# A minibinder for a lectin-like protein from Styela clava

Target sequence: MAELKLEIQQIREQMKEMISKSRGIEANSAETWYKARNNYRYKLFLENVSYDVAQGNCMRNGGRLASAGIRDENVRREILPLVKIGGFNTWIGLNDIQEENTFIWEDGVTATAGSILWGDHQPNSHGGNQDCVEMRGSLDWELNDEGCHIKLKYLCEIEP

Starting binder: SLSPEEEELFQEMARIVKEIAELEEQLGEKPSYATAAEVAELEEEFVEVAAQMPGKEDEVERRLREEFKDDEMAREVIDFAFRYLRR

Folding the sequences together gives this model.
Amino acid sequence: MAELKLEIQQIREQMKEMISKSRGIEANSAETWYKARNNYRYKLFLENVSYDVAQGNCMRNGGRLASAGIRDENVRREILPLVKIGGFNTWIGLNDIQEENTFIWEDGVTATAGSILWGDHQPNSHGGNQDCVEMRGSLDWELNDEGCHIKLKYLCEIEP
Amino acid sequence: SLSPEEEELFQEMARIVKEIAELEEQLGEKPSYATAAEVAELEEEFVEVAAQMPGKEDEVERRLREEFKDDEMAREVIDFAFRYLRR
Repeated sequence: MAELKLEIQQIREQMKEMISKSRGIEANSAETWYKARNNYRYKLFLENVSYDVAQGNCMRNGGRLASAGIRDENVRREILPLVKIGGFNTWIGLNDIQEENTFIWEDGVTATAGSILWGDHQPNSHGGNQDCVEMRGSLDWELNDEGCHIKLKYLCEIEP
Repeated sequence: SLSPEEEELFQEMARIVKEIAELEEQLGEKPSYATAAEVAELEEEFVEVAAQMPGKEDEVERRLREEFKDDEMAREVIDFAFRYLRR
């Protein structure tokens, strides 16, 4: 209990630090986009939705599910506190919907096996609906494949 | 069946589900990163409590669904939590 409360307080302090060092993140709302060092903008959407709905919502905002920022280690570390607000699971722009076992980022980049930090025993494709990729909000971010129908919060990116 | 010690852990899990459900309703009315961070913290707490009862996932899930059978948001919280636990 005491250690868990300390961990919770650390997450809140990381959020406060991100606000003080960044532009456009507000702790008491979820309406603004965070501009990262690659000049892309990022927003965590807090509605739990299926992958295709998340993808459509990002597109309506002029973007896509987060792709380039996840691949770039420096940008990924910069936006990780935002992802941690989404808890354990956040949709990102990686899937193998078009061809099983060929993961493609929504900005068109094909993922190579060495370019993805999979979580333990991932990808594990347990059944026909685990073709979409979620990101865990842990300190050492990990990617898991998941059924595309599962409802999760999601991260959008917009190119400058 | 749960031991007396496990029963106390179950009651804590039920409290956490109720709190998450209330916060998720608040998020639906007014999105807020502060509120979402509270949910994320409670989700981690739920997992830590569940880890103290290995092998009891099915019984715990069944009891939580019975307790919250009339609470749609709580049912969704339970769905999410146990999908996560069983990975």

The site spans helices, strands and loops of this lectin-like target, which may be one domain of a larger protein. The 87-residue binder initially met it mainly through helices 2 and 4. Binder Tyr33 lay among target Ile25, Ala30, Leu44, Leu46, Leu82 and Ile85, while binder Tyr84 lay against target Phe88 and Arg136.

All structures and binding effects here were computed, not measured. Swaps name binder residues, and each variant was made from and compared with the working design, the best up to that point.

## Helices 2 and 4 and the outer surface

Together, Tyr33Ser, Ala37Tyr and Tyr84Thr were predicted to be severely damaging. No reliable pose emerged. Two contacting rings were removed, and a bulky one was added where alanine had grazed target Ile85, so any of the three could have been responsible.

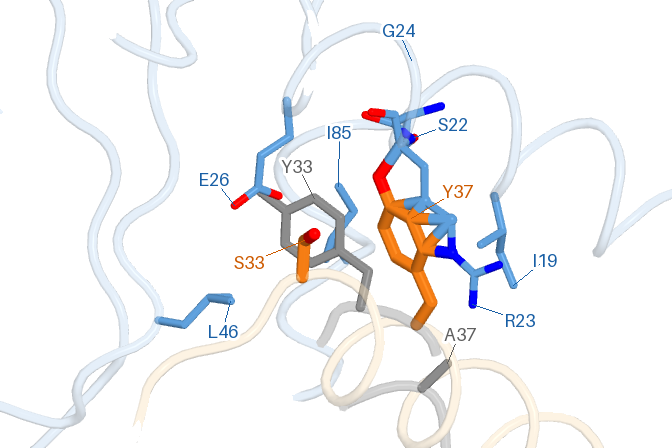
Tyr33Ser and Ala37Tyr near target Ile19, Leu46 and Ile85, with old side chains gray, new ones orange and target residues blue. Here and below, any dashes link polar atoms that lie close in one sampled model; only those that persist from model to model count as bonds in the text.

Glu12Tyr with Tyr33Leu was also predicted to be highly damaging. The binder could not be placed with confidence. Glu12 had made no stable contact, which left the lost ring at 33 as the likelier, though unproven, cause.

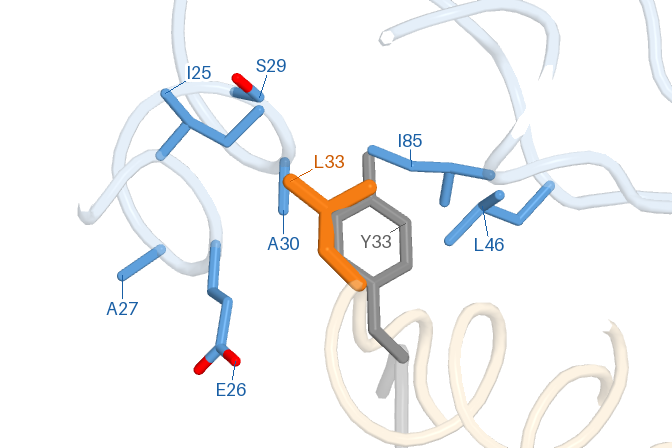
Tyr33Leu near target Ile25, Ala30, Leu46 and Ile85.

The prediction for Ser32Thr, Ala36Phe and Arg83Phe was strongly damaging. Ser32 had skimmed target Ser29 and Leu46, Ala36 had rested on Leu46, and Arg83 on Ile150. Phenylalanine may have crowded position 36, but the pose was too uncertain to tell.

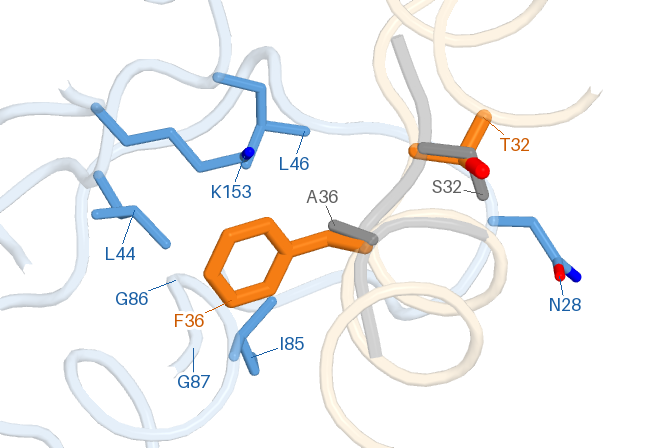
Ala36Phe and Ser32Thr, overlaid on the earlier pose, near target Leu44, Leu46 and Ile85.

Glu45Tyr plus Arg83Glu was predicted to be damaging. Glu45 had lacked a lasting partner, while the second swap reversed a charge beside target Ile150. Without a dependable pose, the contacts offered no explanation.

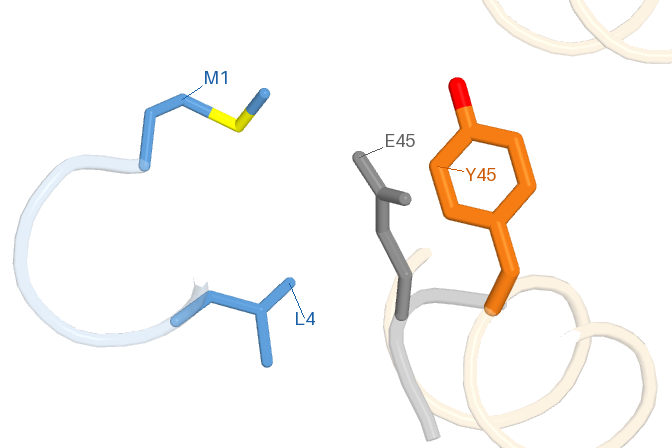
Glu45Tyr, overlaid on the earlier pose, near target Met1 and Leu4.

Glu6Gln and Lys56Arg were predicted to be tolerated, with essentially no change. Neither position held a steady target contact before or after. Binder Arg87 lost its salt bridge to target Glu134 at no evident cost, and the starting binder remained the working design.

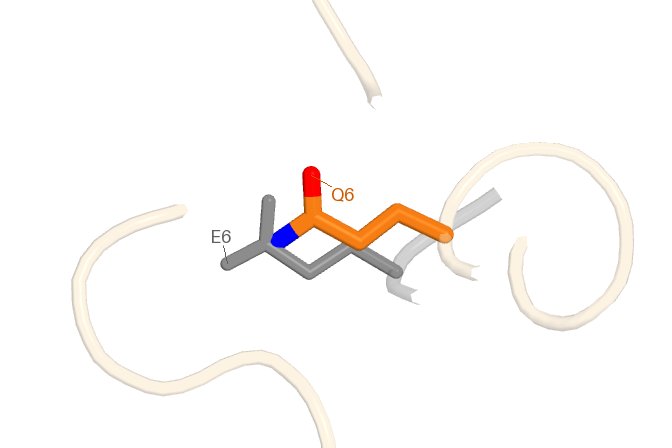
Glu6Gln, with no target residue close enough to draw.

## Along helix 2 and across to Tyr84

Glu44Phe was predicted to be highly advantageous. Glutamate had only brushed target Ile11, whereas the ring reached Ile8, Ile11, Arg12, Gly87, Phe88, Gly137 and Trp141. This largely nonpolar pocket probably suited an aromatic group much better than a charge that is costly to bury. Binder Ala37 also gained contact with target Ile19, though binder Tyr84 lost a hydrogen bond to target Arg136. This variant became the working design.

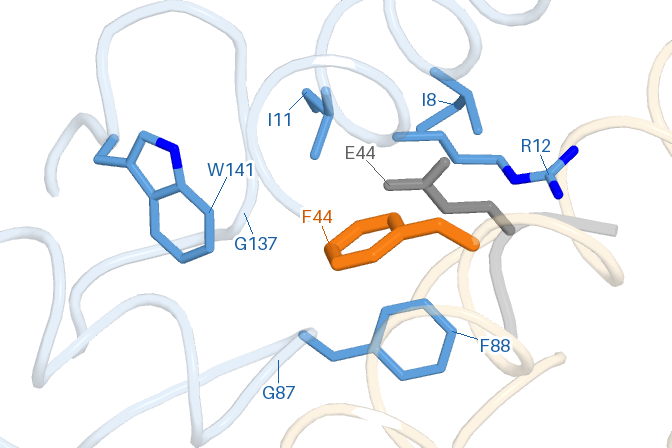
Glu44Phe among target Ile8, Ile11, Arg12, Phe88 and Trp141.

On its own, Tyr33Leu was predicted to be very damaging. Tyrosine had touched target Ser29, Ala30, Leu44, Leu46, Leu82 and Ile85 and hydrogen-bonded to the Leu44 backbone. Leucine, shorter and without a hydroxyl, reached only Ile19 and Leu46. Binder Phe44 also lost target Arg12 and Phe88, suggesting that the tyrosine helped seat the whole helix.

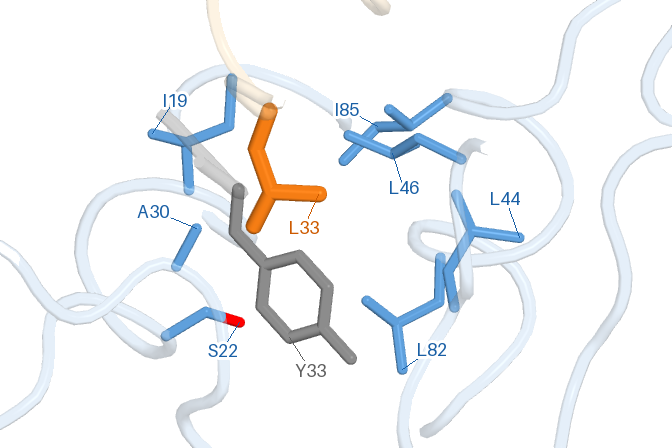
Tyr33Leu among target Ile19, Leu44, Leu46, Leu82 and Ile85.

Combining Tyr33Pro, Ala34Glu and Phe44Glu was predicted to be severely damaging. Ala34 had no steady partner, but the other swaps removed both well-embedded rings of helix 2, and no credible pose remained.

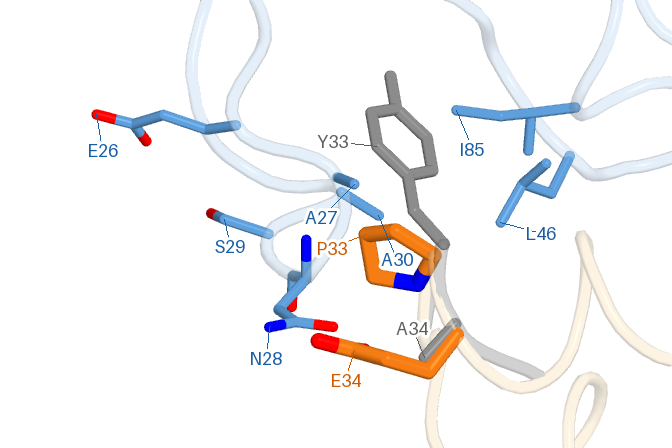
Tyr33Pro and Ala34Glu, overlaid on the earlier pose, near target Ala30, Leu46 and Ile85.

For Ala50Ile with Tyr84Asp, the predicted effect was strongly damaging. Position 50 lost only a faint touch on target Met1. Asp84 kept a backbone hydrogen bond to target Arg136 and added a salt bridge to it, but gave up the tyrosine's packing against Ile8, Phe88 and Gly137 and its hydrogen bond to the Gly137 backbone. The charge pair apparently could not replace the ring, although that swap was not tested alone.

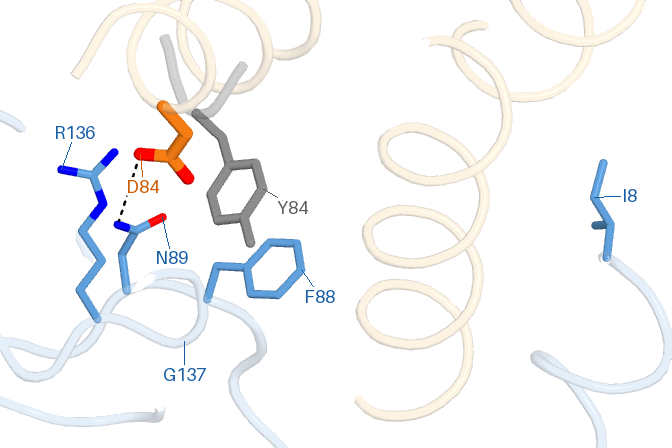
Tyr84Asp near target Ile8, Phe88, Arg136 and Gly137.

Glu43Gln and Glu76Met together were predicted to be advantageous. Gln43 stayed against target Phe88 and added a hydrogen bond to its backbone, plausibly because an amide can donate one and a carboxylate cannot. Position 76 had no persistent contact either way, which pointed toward Gln43 without isolating it. Both swaps entered the working design.

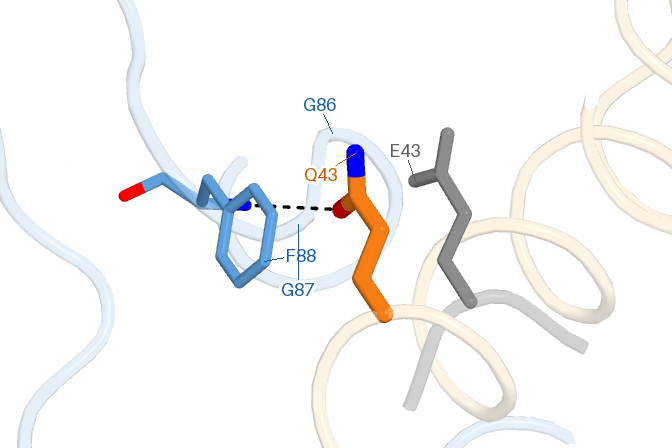
Glu43Gln beside target Gly86, Gly87 and Phe88.

Phe44Gln with Arg83Met was predicted to be highly damaging. Gln44 held none of the ring's contacts with target Ile8, Gly87, Phe88 and Gly137. Met83 still touched target Ile150 and Glu146, but could not keep the salt bridge that arginine had by then formed with Glu146. Either loss could have contributed.

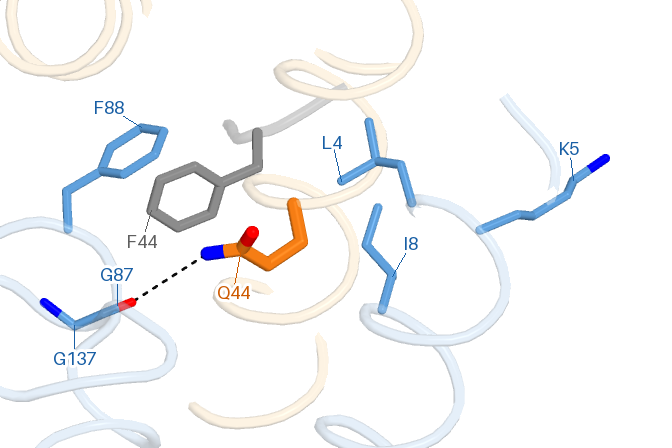
Phe44Gln near target Ile8, Gly87, Phe88 and Gly137.

## The patch around target Ile19 and Leu46

Ala36Pro and Glu38Leu were predicted to be severely damaging as a pair. The pose became unreliable. Ala36 had rested against target Leu46, while Glu38 had no regular partner. Proline may have distorted helix 2, since it cannot donate a backbone hydrogen bond.

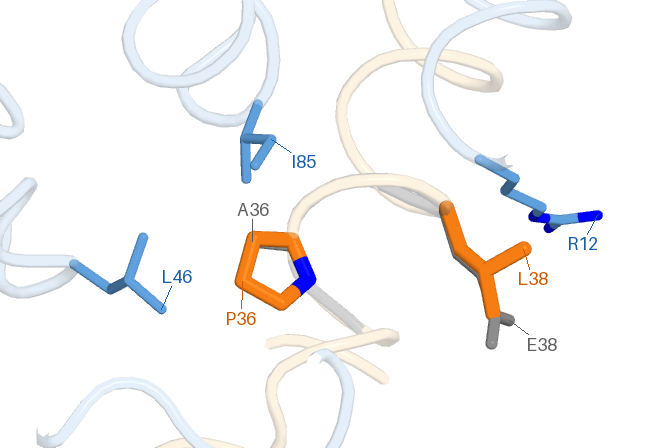
Ala36Pro and Glu38Leu, overlaid on the earlier pose, near target Arg12, Leu46 and Ile85.

Tyr33Trp with Glu38Pro likewise gave a strongly damaging prediction. No trustworthy pose was found. Tryptophan might have fitted poorly in the tyrosine's pocket by target Leu44, or proline might have disrupted the helix.

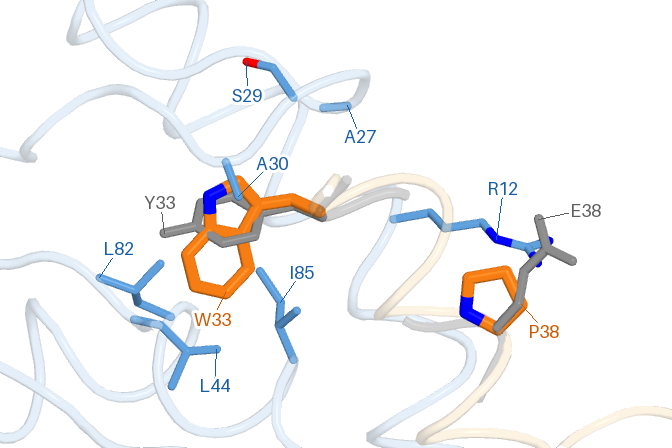
Tyr33Trp and Glu38Pro, overlaid on the earlier pose, near target Ala30, Leu44, Leu82 and Ile85.

Leu27Ile, Glu41Leu and Val60Ile were jointly predicted to be advantageous. Ile27 settled against target Leu46, which leucine had only grazed. Leu41 met target Ile19, whereas glutamate had been in marginal contact with Arg12. Position 60 stayed out of the interface. Binder Phe44 also regained target Arg12 and Trp141. Broader hydrophobic contact was a plausible cause, though no single swap could be credited. All three were carried forward.

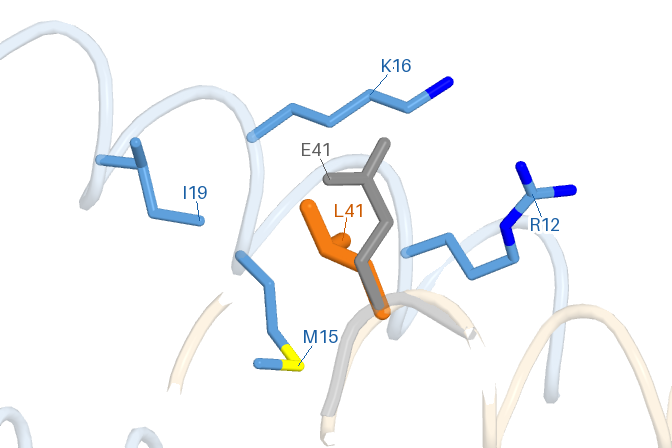
Glu41Leu, with the old binder overlaid on the new pose, near target Arg12, Met15, Lys16 and Ile19.

Ala37Asp alone was predicted to be very damaging. Alanine had sat against target Ile19, but aspartate made only glancing contact with Ile19 and Ile85, and binder Phe44 lost target Ile11 and Arg12. A charge beside these nonpolar side chains probably unsettled the helix.

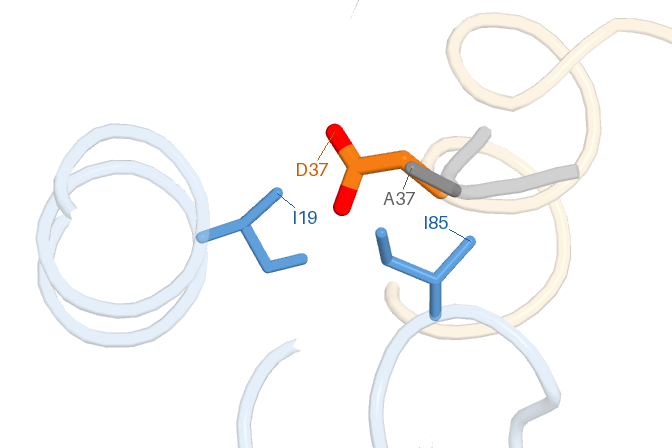
Ala37Asp beside target Ile19 and Ile85.

## The whole interface

The best design carried Leu27Ile, Glu41Leu, Glu43Gln, Glu44Phe, Val60Ile and Glu76Met. It had a confidently modelled interface and was predicted to bind far better than the start.

Final binder: SLSPEEEELFQEMARIVKEIAELEEQIGEKPSYATAAEVALLQFEFVEVAAQMPGKEDEIERRLREEFKDDEMARMVIDFAFRYLRR

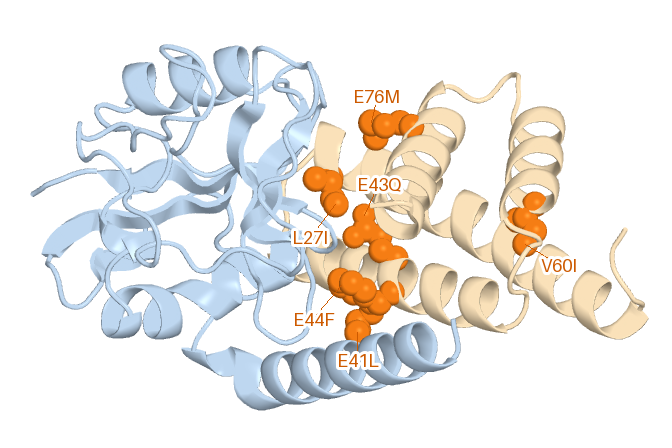
The final complex, with the target pale blue, the binder pale orange and side chains that differ from the start as orange spheres.

The predictions favored two aromatic anchors on binder helix 2: Tyr33, hydrogen-bonded to the backbone of target Leu44, and Phe44, in the pocket formed by target Ile8, Phe88 and Trp141. Between them, they favored small, nonpolar Ala37 against target Ile19.

Evidence from combined swaps supported, less directly, hydrophobic binder residues at 27 and 41, alanine at 36 and an amide at 43. It also supported keeping binder Tyr84 against target Phe88 and Gly137, and binder Arg83 beside target Glu146.

The predictions argued against replacing Tyr33, putting a polar side chain at 44 or placing an acid at 37. More tentatively, they disfavored proline within helix 2.